# Redesigning a nanobody against a DUF2294 domain-containing protein

The target is a DUF2294 domain-containing protein from Actinomycetota.

Target sequence: MAIADGPLDGEALLSAITDAMIGLHERYYHRPPVTAKCQLMGDDLLACVLGSVYTDVEKTLIEIERAPIVQDNRNAFQRAMEGRFISAVETLSGRAVVLFISSHNIGPDLEVELFFFADPP

Starting nanobody, numbered sequentially along its chain: QVQLVESGGGLVQPGGSLRLSCAASGFTFSILFMNWYRQVPGQGLEWVTSINIRGKTFYADSVKGRFTVSRDNPKSTVSLQMNSLKPEDTGVYYCMAIDIGVDVEEHWGQGTQVTVSS

Predicted starting complex, target first:
Amino acid sequence: MAIADGPLDGEALLSAITDAMIGLHERYYHRPPVTAKCQLMGDDLLACVLGSVYTDVEKTLIEIERAPIVQDNRNAFQRAMEGRFISAVETLSGRAVVLFISSHNIGPDLEVELFFFADPP
Amino acid sequence: QVQLVESGGGLVQPGGSLRLSCAASGFTFSILFMNWYRQVPGQGLEWVTSINIRGKTFYADSVKGRFTVSRDNPKSTVSLQMNSLKPEDTGVYYCMAIDIGVDVEEHWGQGTQVTVSS
């Protein structure tokens, strides 16, 4: 079992991070993702996949063929929220995040958050 | 103000059972990731069990099959049922909440003593 500086380790840590991703989406988008799962790949890559993230307003814009507006809005929000996603992961894991990559897709409705750690667990 | 209060500790013989409770106030309980830790004499703080906001449970290997964690969101409580207790389970048990609201914050209770002794 790897030793970590944060309060949690292993599967409990991944579950706490998943809860944090859900909570941040609910707080800032006023709608939690319907599905969420996080997994540690190797020692240094945390991948979180969130499903059904679009709000009712965003779904309407996609339906009327205004998807670029939704993408621009999500890109702006993602840049604004980046610090909070990183901070939650760093606080829970006790590890520094050196690179964050976020991407979202119009169809199917999926968001991916990738966190690259500086140090192994 | 946020507060966690543990209860249910005491003295029990080996093989016995105890049920600990942790009452939370000043939180939105449904967004709390809840944990039990223990401080065993002569050792550091040890993670025992966790329960996430959706009710999924996680256990340290040393307690699997003997301990059961549960939560009652309407009552803002988390409980730890401890069965088949051993002398090595002796320690101060702490409830810990990770508040996943604005910022990720840890909140700790003051602890309850569990003593497993003949």
């Amino acid at each position: 079992m790897a030793i970590a500086d944060g309060p949690l380790d292993g599967e409990a840590l991944l579950s706490a991070i998943t809860d944090a991703m859900i909570g941040l989406h609910e707080r800032y988008y006023h709608r939690p993702p319907v599905t969420a799962k996080c997994q540690l790949m190797g020692d240094d890559l945390l991948a979180c996949v969130l499903g059904s993230v679009y709000t009712d307003v965003e779904k309407t814009l996609i339906e009327i063929e205004r998807a670029p507006i939704v993408q621009d809005n999500r890109n702006a929000f993602q840049r604004a929220m980046e610090g909070r996603f990183i901070s939650a992961v760093e606080t829970l894991s006790g590890r520094a995040v050196v690179l964050f990559i976020s991407s979202h897709n119009i169809g199917p409705d999926l968001e991916v958050e990738l966190f690259f750690f500086a140090d192994p667990p | 103000q946020v507060q966690l209060v543990e209860s249910g500790g005491g003295l029990v013989q080996p093989g016995g059972s105890l049920r600990l409770s942790c009452a939370a106030s000043g939180f939105t309980f449904s967004i709390l990731f809840m944990n039990w830790y223990r401080q065993v004499p002569g050792q550091g703080l040890e993670w025992v069990t966790s329960i996430n906001i959706r009710g999924k449970t996680f256990y340290a290997d040393s307690v699997k099959g003997r301990f059961t964690v549960s939560r009652d969101n309407p009552k803002s409580t988390v409980s730890l049922q401890m069965n088949s207790l051993k002398p090595e389970d002796t320690g101060v048990y702490y409830c810990m909440a990770i508040d996943i609201g604005v910022d990720v914050e840890e909140h700790w209770g003051q602890g309850t003593q569990v003593t497993v002794s003949s």

All structures and binding effects here are model predictions, and experiments might show something different.

## Trial 1

What happens if the starting design, our first reference, takes F58Y, I98T and D103K? It comes out far behind in the prediction, with no reliable placement on the target. In the reference, the binder's Phe58 in CDR2 rests on target Glu11, Ala12 and Ser15, while its Ile98 in CDR3 meets target Leu8 and Leu92. Its Asp103, also in CDR3, has no lasting partner. Adding hydroxyl groups at two nonpolar contacts may be costly, though the charge reversal could also contribute.

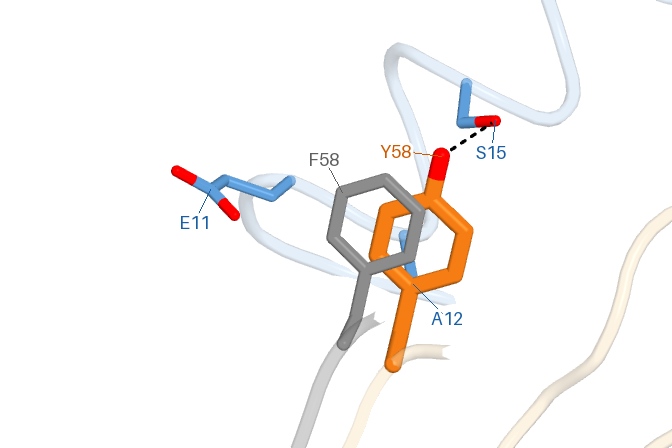
F58Y beside target Glu11, Ala12 and Ser15, with the old side chain gray, the new one orange and target residues blue. These views use one predicted model apiece and draw its polar contacts as dashes; the text follows the consensus of the predictions, so the two can differ.

## Trial 2

How does reversing a CDR3 charge with E106K play out? The variant comes out ahead in the prediction and becomes the reference. The binder's Glu106 lay against target Pro7, whereas Lys106 hydrogen-bonds to the backbone of target Gly6. The binder's framework gains contacts too: Tyr37 touches and hydrogen-bonds to target Gly6, and Leu45 reaches target Ile3. This N-terminal loop of the target carries Asp5 and Asp9, so it plausibly prefers a positive neighbor.

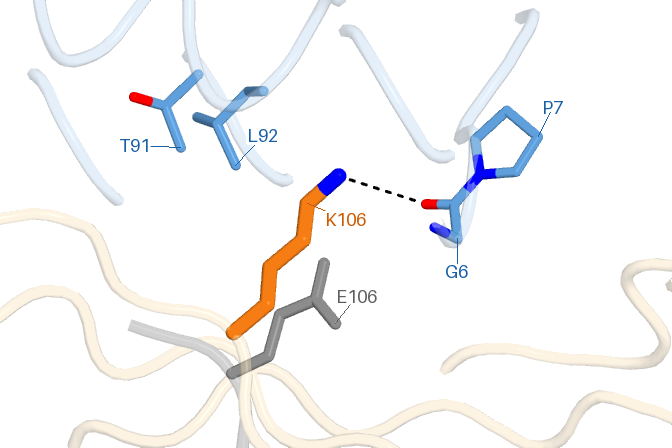
E106K with target Gly6, Pro7, Thr91 and Leu92.

## Trial 3

What about R54S in CDR2 together with I100L in CDR3? The pair comes out ahead in the prediction, and both replacements carry forward. The binder's Arg54 formed a salt bridge with target Asp19, which Ser54 gives up without finding a new partner. Its Leu100 keeps isoleucine's contacts with target Asp19 and Ala20 and adds a backbone hydrogen bond to target Arg27. The salt bridge appears dispensable, although neither replacement can be credited alone.

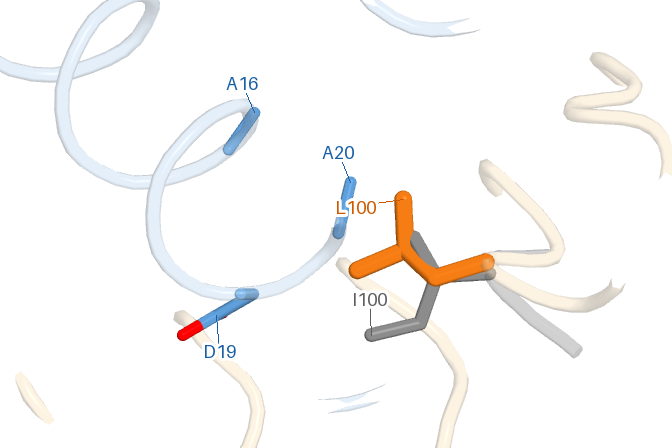
I100L beside target Ala16, Asp19 and Ala20.

## Trial 4

Where do two new charges, S50D and L100K, leave the design? Far behind in the prediction, and without a dependable binding mode. The binder's Ser50 in CDR2 only grazes target Leu8 and Ala12, which offer nothing to balance an aspartate's charge. Lysine at binder position 100 might pair with target Asp19, but it replaces leucine's compact nonpolar contact and brings a positive charge near target Arg27. Either replacement could be responsible.

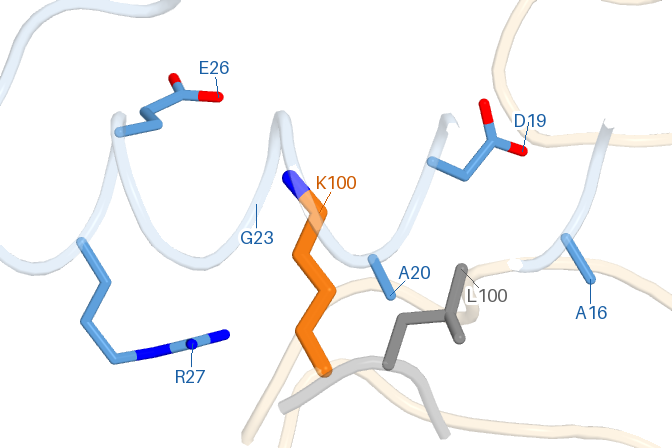
L100K, laid onto the earlier design's pose, near target Asp19, Ala20 and Arg27.

## Trial 5

How does the binder fare with F33Q, F58A and L100G? In the prediction it comes out far behind, and its position becomes uncertain. Its Phe33 in CDR1 covered target Leu8, Ser15 and Ala16, with its Phe58 and Leu100 on either side along the same target helix. Small helix residues such as alanine leave room for large side chains to lie close, and removing three such side chains probably strips away much of the buried surface.

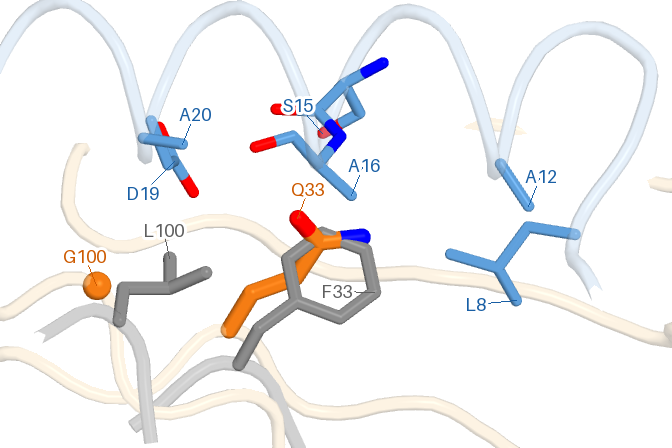
F33Q and L100G with target Leu8, Ala12, Ser15, Ala16, Asp19 and Ala20.

## Trial 6

What does an aromatic ring do in CDR2, through I53F? This replacement comes out behind in the prediction. Like isoleucine, the binder's Phe53 leans on target Asp19 and hydrogen-bonds to it through the backbone. Elsewhere, binder Leu100 gains contact with target Leu92, and binder Lys106 bonds to the backbone of target Asp5. These contacts do not explain the setback; perhaps a rigid ring fits less comfortably here than an aliphatic chain.

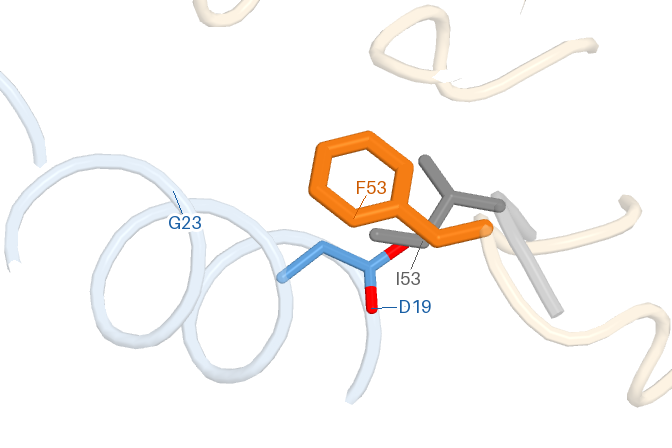
I53F beside target Asp19 and Gly23.

## Trial 7

What follows from I31T, F58P and V104L? The combination comes out far behind in the prediction, with no convincing complex. The binder's Ile31 in CDR1 had no regular partner, but its Val104 in CDR3 nestled against target Ala88, Thr91 and Leu92, where leucine may be too long. Proline at binder position 58 removes the ring that covered target Ala12 and may also distort the binder's strand.

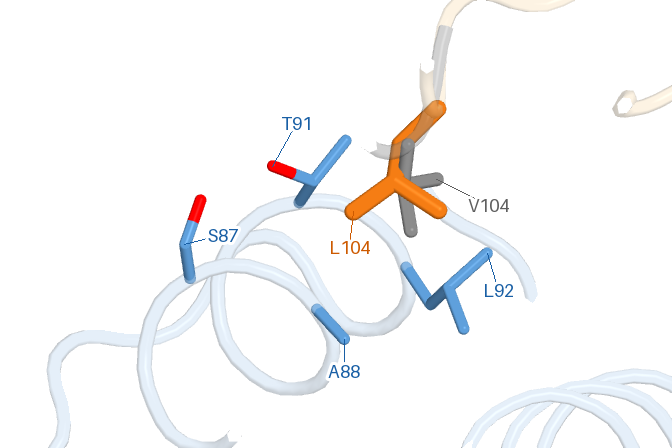
V104L with target Ser87, Ala88, Thr91 and Leu92.

## Trial 8

How do F33W, I98M and K106V compare with the reference? Together they come out behind in the prediction. The binder's Trp33 keeps target Ser15 and Ala16, leaves Leu8, and gains contact and a hydrogen bond with Asp19. Binder Met98 preserves the contacts with target Leu8 and Leu92, but Val106 cannot make lysine's bond to target Gly6.

Other contacts appear, including a salt bridge from binder Lys56 to target Glu11. However, the binder's Tyr37 loses its hydrogen bond to target Pro7, its Asn52 loses one to target Ser15, and its Leu45 leaves target Ile3. The losses seem to outweigh the gains.

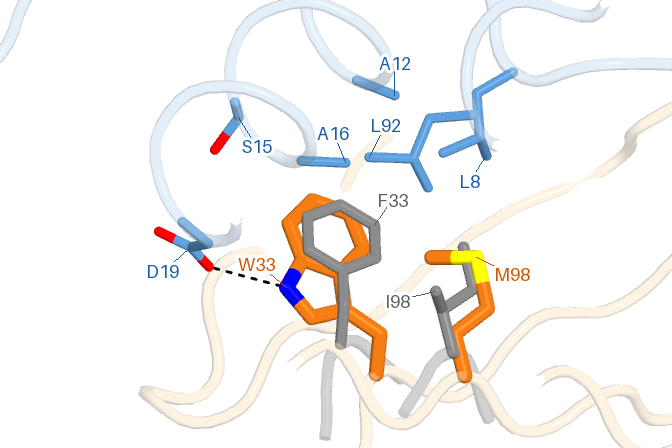
F33W and I98M with target Leu8, Ser15, Ala16, Asp19 and Leu92.

## Trial 9

Arginine offers both length and charge, so what does F58R do alone? It comes out far behind in the prediction, and the binder shifts on the target. Binder Arg58 leaves target Glu11, Ala12 and Ser15 to touch Thr18 and form a salt bridge with Asp19. Binder Phe33 is displaced from target Leu8, Ser15 and Ala16 toward Asp19 and Ile22. This suggests that phenylalanine at binder position 58 holds the interface in register, a role the new salt bridge cannot replace.

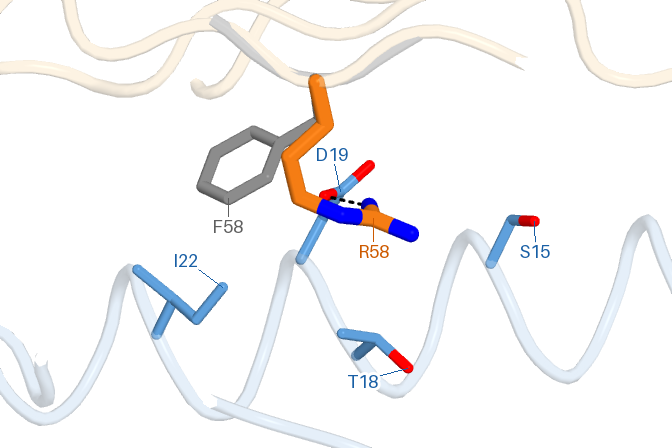
F58R, with the old binder laid onto the new pose, near target Ser15, Thr18, Asp19 and Ile22.

## Trial 10

What comes of revising CDR2 with S50T, N52S and F58N? The prediction puts this variant far behind and finds no trustworthy pose. The binder's Asn52 hydrogen-bonded to target Ser15, a distance the shorter serine may not span. Its Thr50 adds bulk near target Leu8 and Ala12, while its Asn58 substitutes a small amide for the aromatic ring. Given the previous trial, losing that ring might be enough.

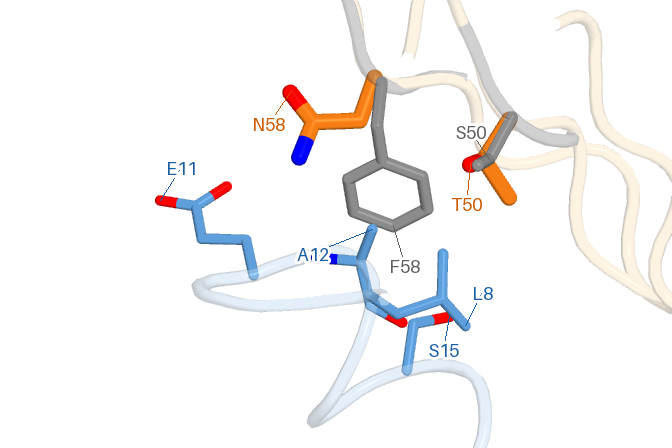
F58N and S50T, laid onto the earlier design's pose, with target Leu8, Glu11, Ala12 and Ser15.

## Trial 11

What do two tyrosines in CDR3, M96Y and V102Y, change? The design comes out about level in the prediction, so the reference stays. Binder Tyr96, like methionine, merely brushes target Gly6. Binder Tyr102 extends valine's contact with target Arg27 to Tyr28 and Arg84. Meanwhile, the binder's Lys106 picks up target Thr91, but both it and Tyr37 lose their hydrogen bonds to target Gly6. Gains on the helices may cancel losses on the loop.

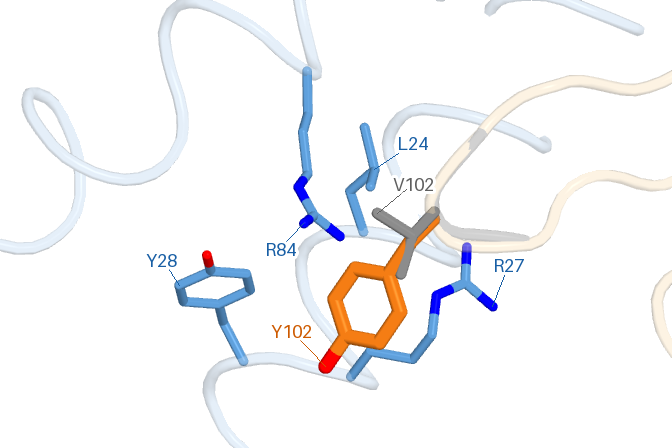
V102Y among target Leu24, Arg27, Tyr28 and Arg84.

## Trial 12

What is the effect of enlarging two residues with N35Q and G101L? The variant comes out far behind in the prediction and cannot be placed with confidence. The binder's Asn35 in CDR1 only skims target Leu8, as its Gly101 in CDR3 does target Arg27. Light contact need not mean spare room: glutamine may crowd the interface, and leucine may prevent a loop shape that glycine allows.

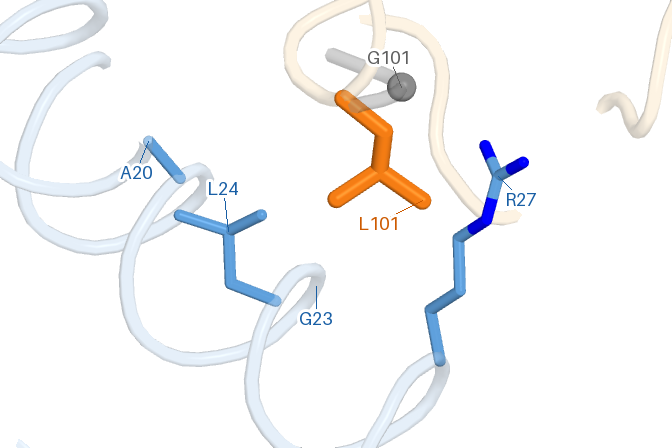
G101L near target Ala20, Gly23, Leu24 and Arg27.

## Trial 13

How does a more polar surface, made by F33N, L100K and V102N, perform? It comes out far behind in the prediction, lacking any settled pose. The binder's Phe33 covered target Leu8, Ser15 and Ala16, its Leu100 met target Asp19 and Ala20, and its Val102 lay against target Arg27. Even charged residues have carbon stretches that nonpolar groups can cover, and the polar replacements probably sacrifice this fit.

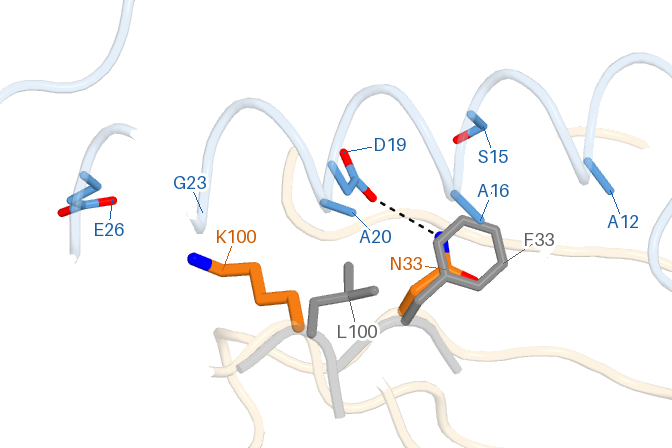
F33N and L100K with target Ser15, Ala16, Asp19 and Ala20.

## Trial 14

And if the replacements are nonpolar, as in F33V and S50P? This pair comes out far behind in the prediction, with the docking unresolved. Valine at binder position 33 probably cannot span target Leu8, Ser15 and Ala16 as phenylalanine does. Proline at binder position 50, close to target Leu8 and Ala12, removes a backbone hydrogen-bond donor and could disturb the fold. Their effects cannot be separated.

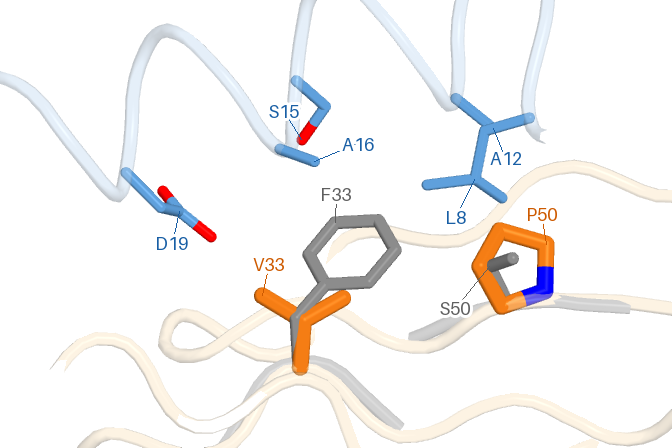
F33V and S50P, laid onto the earlier design's pose, with target Leu8, Ala12, Ser15 and Ala16.

## Trial 15

With target Leu8 nearby, how does the binder take N35M alone? It comes out far behind in the prediction, and no credible pose emerges. The binder's Asn35 makes only glancing contact with that leucine, so direct contacts explain little. Methionine may be too long for the space, as glutamine may have been, or the asparagine may support the binder's own structure.

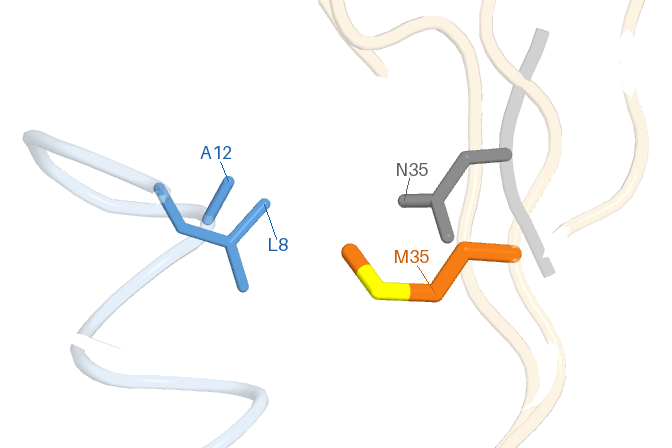
N35M near target Leu8 and Ala12.

## Trial 16

What results from the aliphatic exchanges I53L, L100M and V102I? They come out ahead in the prediction, and all three enter the reference. Binder Leu53 retains both the contact and the backbone hydrogen bond with target Asp19, and binder Ile102 stays against target Arg27. Binder Met100 loses the backbone bond to target Arg27 but now covers Ala16 as well as Asp19 and Ala20. A closer nonpolar fit is a plausible reason, though no single replacement is isolated.

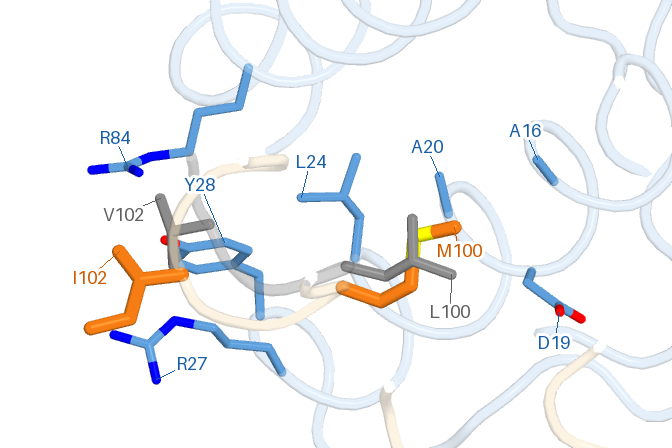
L100M and V102I with target Ala16, Asp19, Ala20, Arg27 and Tyr28.

## Trial 17

How does this reference respond to N35K and V104I? The variant comes out far behind in the prediction, its placement in doubt. Lysine at binder position 35 brings length and charge close to the nonpolar target Leu8. Isoleucine adds just one carbon to the binder's Val104, which sits against target Ala88, Thr91 and Leu92. Since position 35 has already proved sensitive alone, this says little about isoleucine.

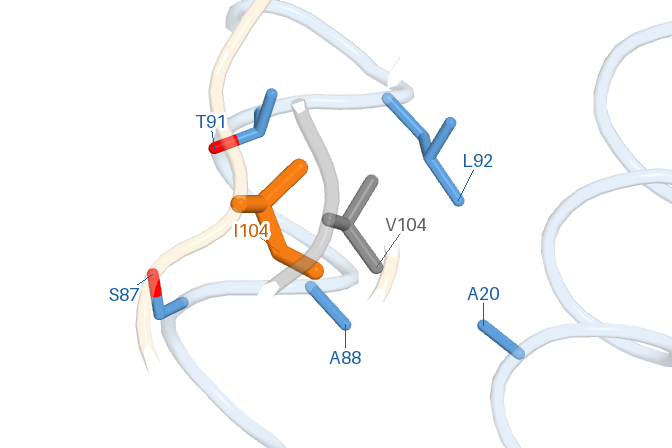
V104I beside target Ala88, Thr91 and Leu92.

## Trial 18

Where do N35D, F58S and D103K lead? The design comes out far behind in the prediction, without a well-defined complex. In the current reference, the binder's Asp103 forms a salt bridge with target Arg84, which lysine would be expected to repel. Binder Ser58 lacks the ring that covered target Glu11, Ala12 and Ser15, and binder Asp35 keeps asparagine's size but puts a charge near target Leu8. Any of these could contribute.

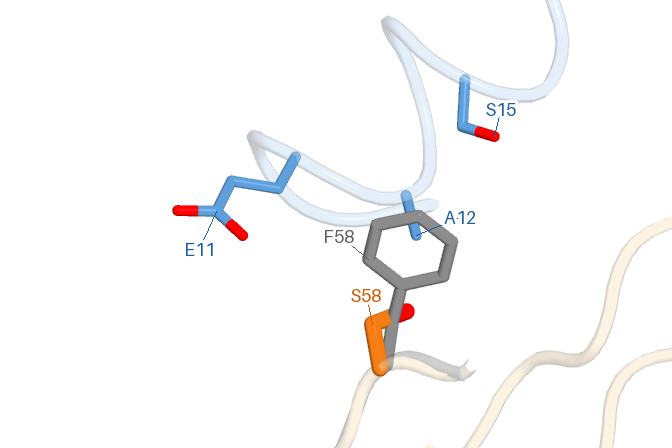
F58S, laid onto the earlier design's pose, beside target Glu11, Ala12 and Ser15.

## Trial 19

What does S50D do by itself? It comes out far behind in the prediction, leaving no reliable pose. The binder's Ser50 makes only faint contact with target Leu8 and Ala12, yet aspartate there would probably be shielded from water with no positive partner. This replacement could therefore account for the result of trial 4, leaving the effect of L100K unresolved.

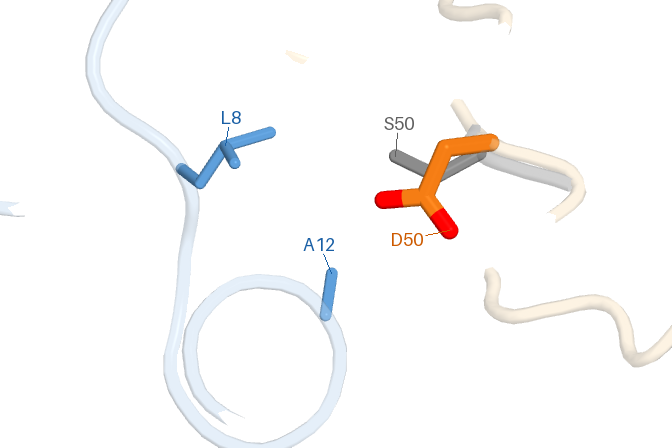
S50D, laid onto the earlier design's pose, near target Leu8 and Ala12.

## The resulting design

The best design is the reference from trial 16, which differs from the start by I53L, R54S, I100M, V102I and E106K. It comes out far ahead of the starting nanobody in the prediction, and its interface is modelled with confidence.

Final sequence: QVQLVESGGGLVQPGGSLRLSCAASGFTFSILFMNWYRQVPGQGLEWVTSINLSGKTFYADSVKGRFTVSRDNPKSTVSLQMNSLKPEDTGVYYCMAIDMGIDVEKHWGQGTQVTVSS

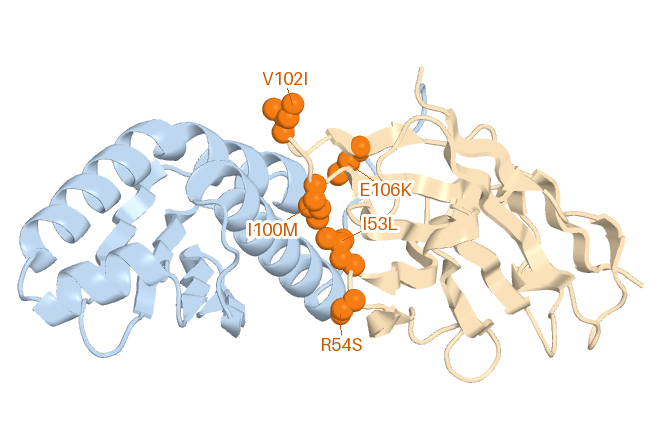
The whole final complex, with the target pale blue, the binder pale orange and the side chains that differ from the start as orange spheres.

## What this target wants

The predictions favor nonpolar cover along the target helix running through Glu11 to Ala20. The binder supplies it with Phe58 and Phe33 and with aliphatic residues at positions 53 and 100, while its Asn52 hydrogen-bonds to target Ser15. In CDR3, the favored design sets Ile98 and Val104 against target Leu92, and Ile102 against target Arg27, where tyrosine also seems tolerated.

Charge is favored in particular places. Binder Lys106, the only improvement tested alone, ends up paired with target Asp5, and binder Asp103 pairs with target Arg84. The binder's framework residues Tyr37, Leu45, Trp47, Tyr94 and Trp108 hold the target's N-terminal loop.

The predictions most directly disfavor arginine at binder position 58, aspartate at 50, methionine at 35 and, less severely, phenylalanine at 53. Every variant altering Phe33, Asn35, Ser50 or Phe58 falls behind, though often with other replacements present. They therefore favor keeping both rings, and leaving Asn35 and Ser50 small and uncharged, however lightly those two touch the target.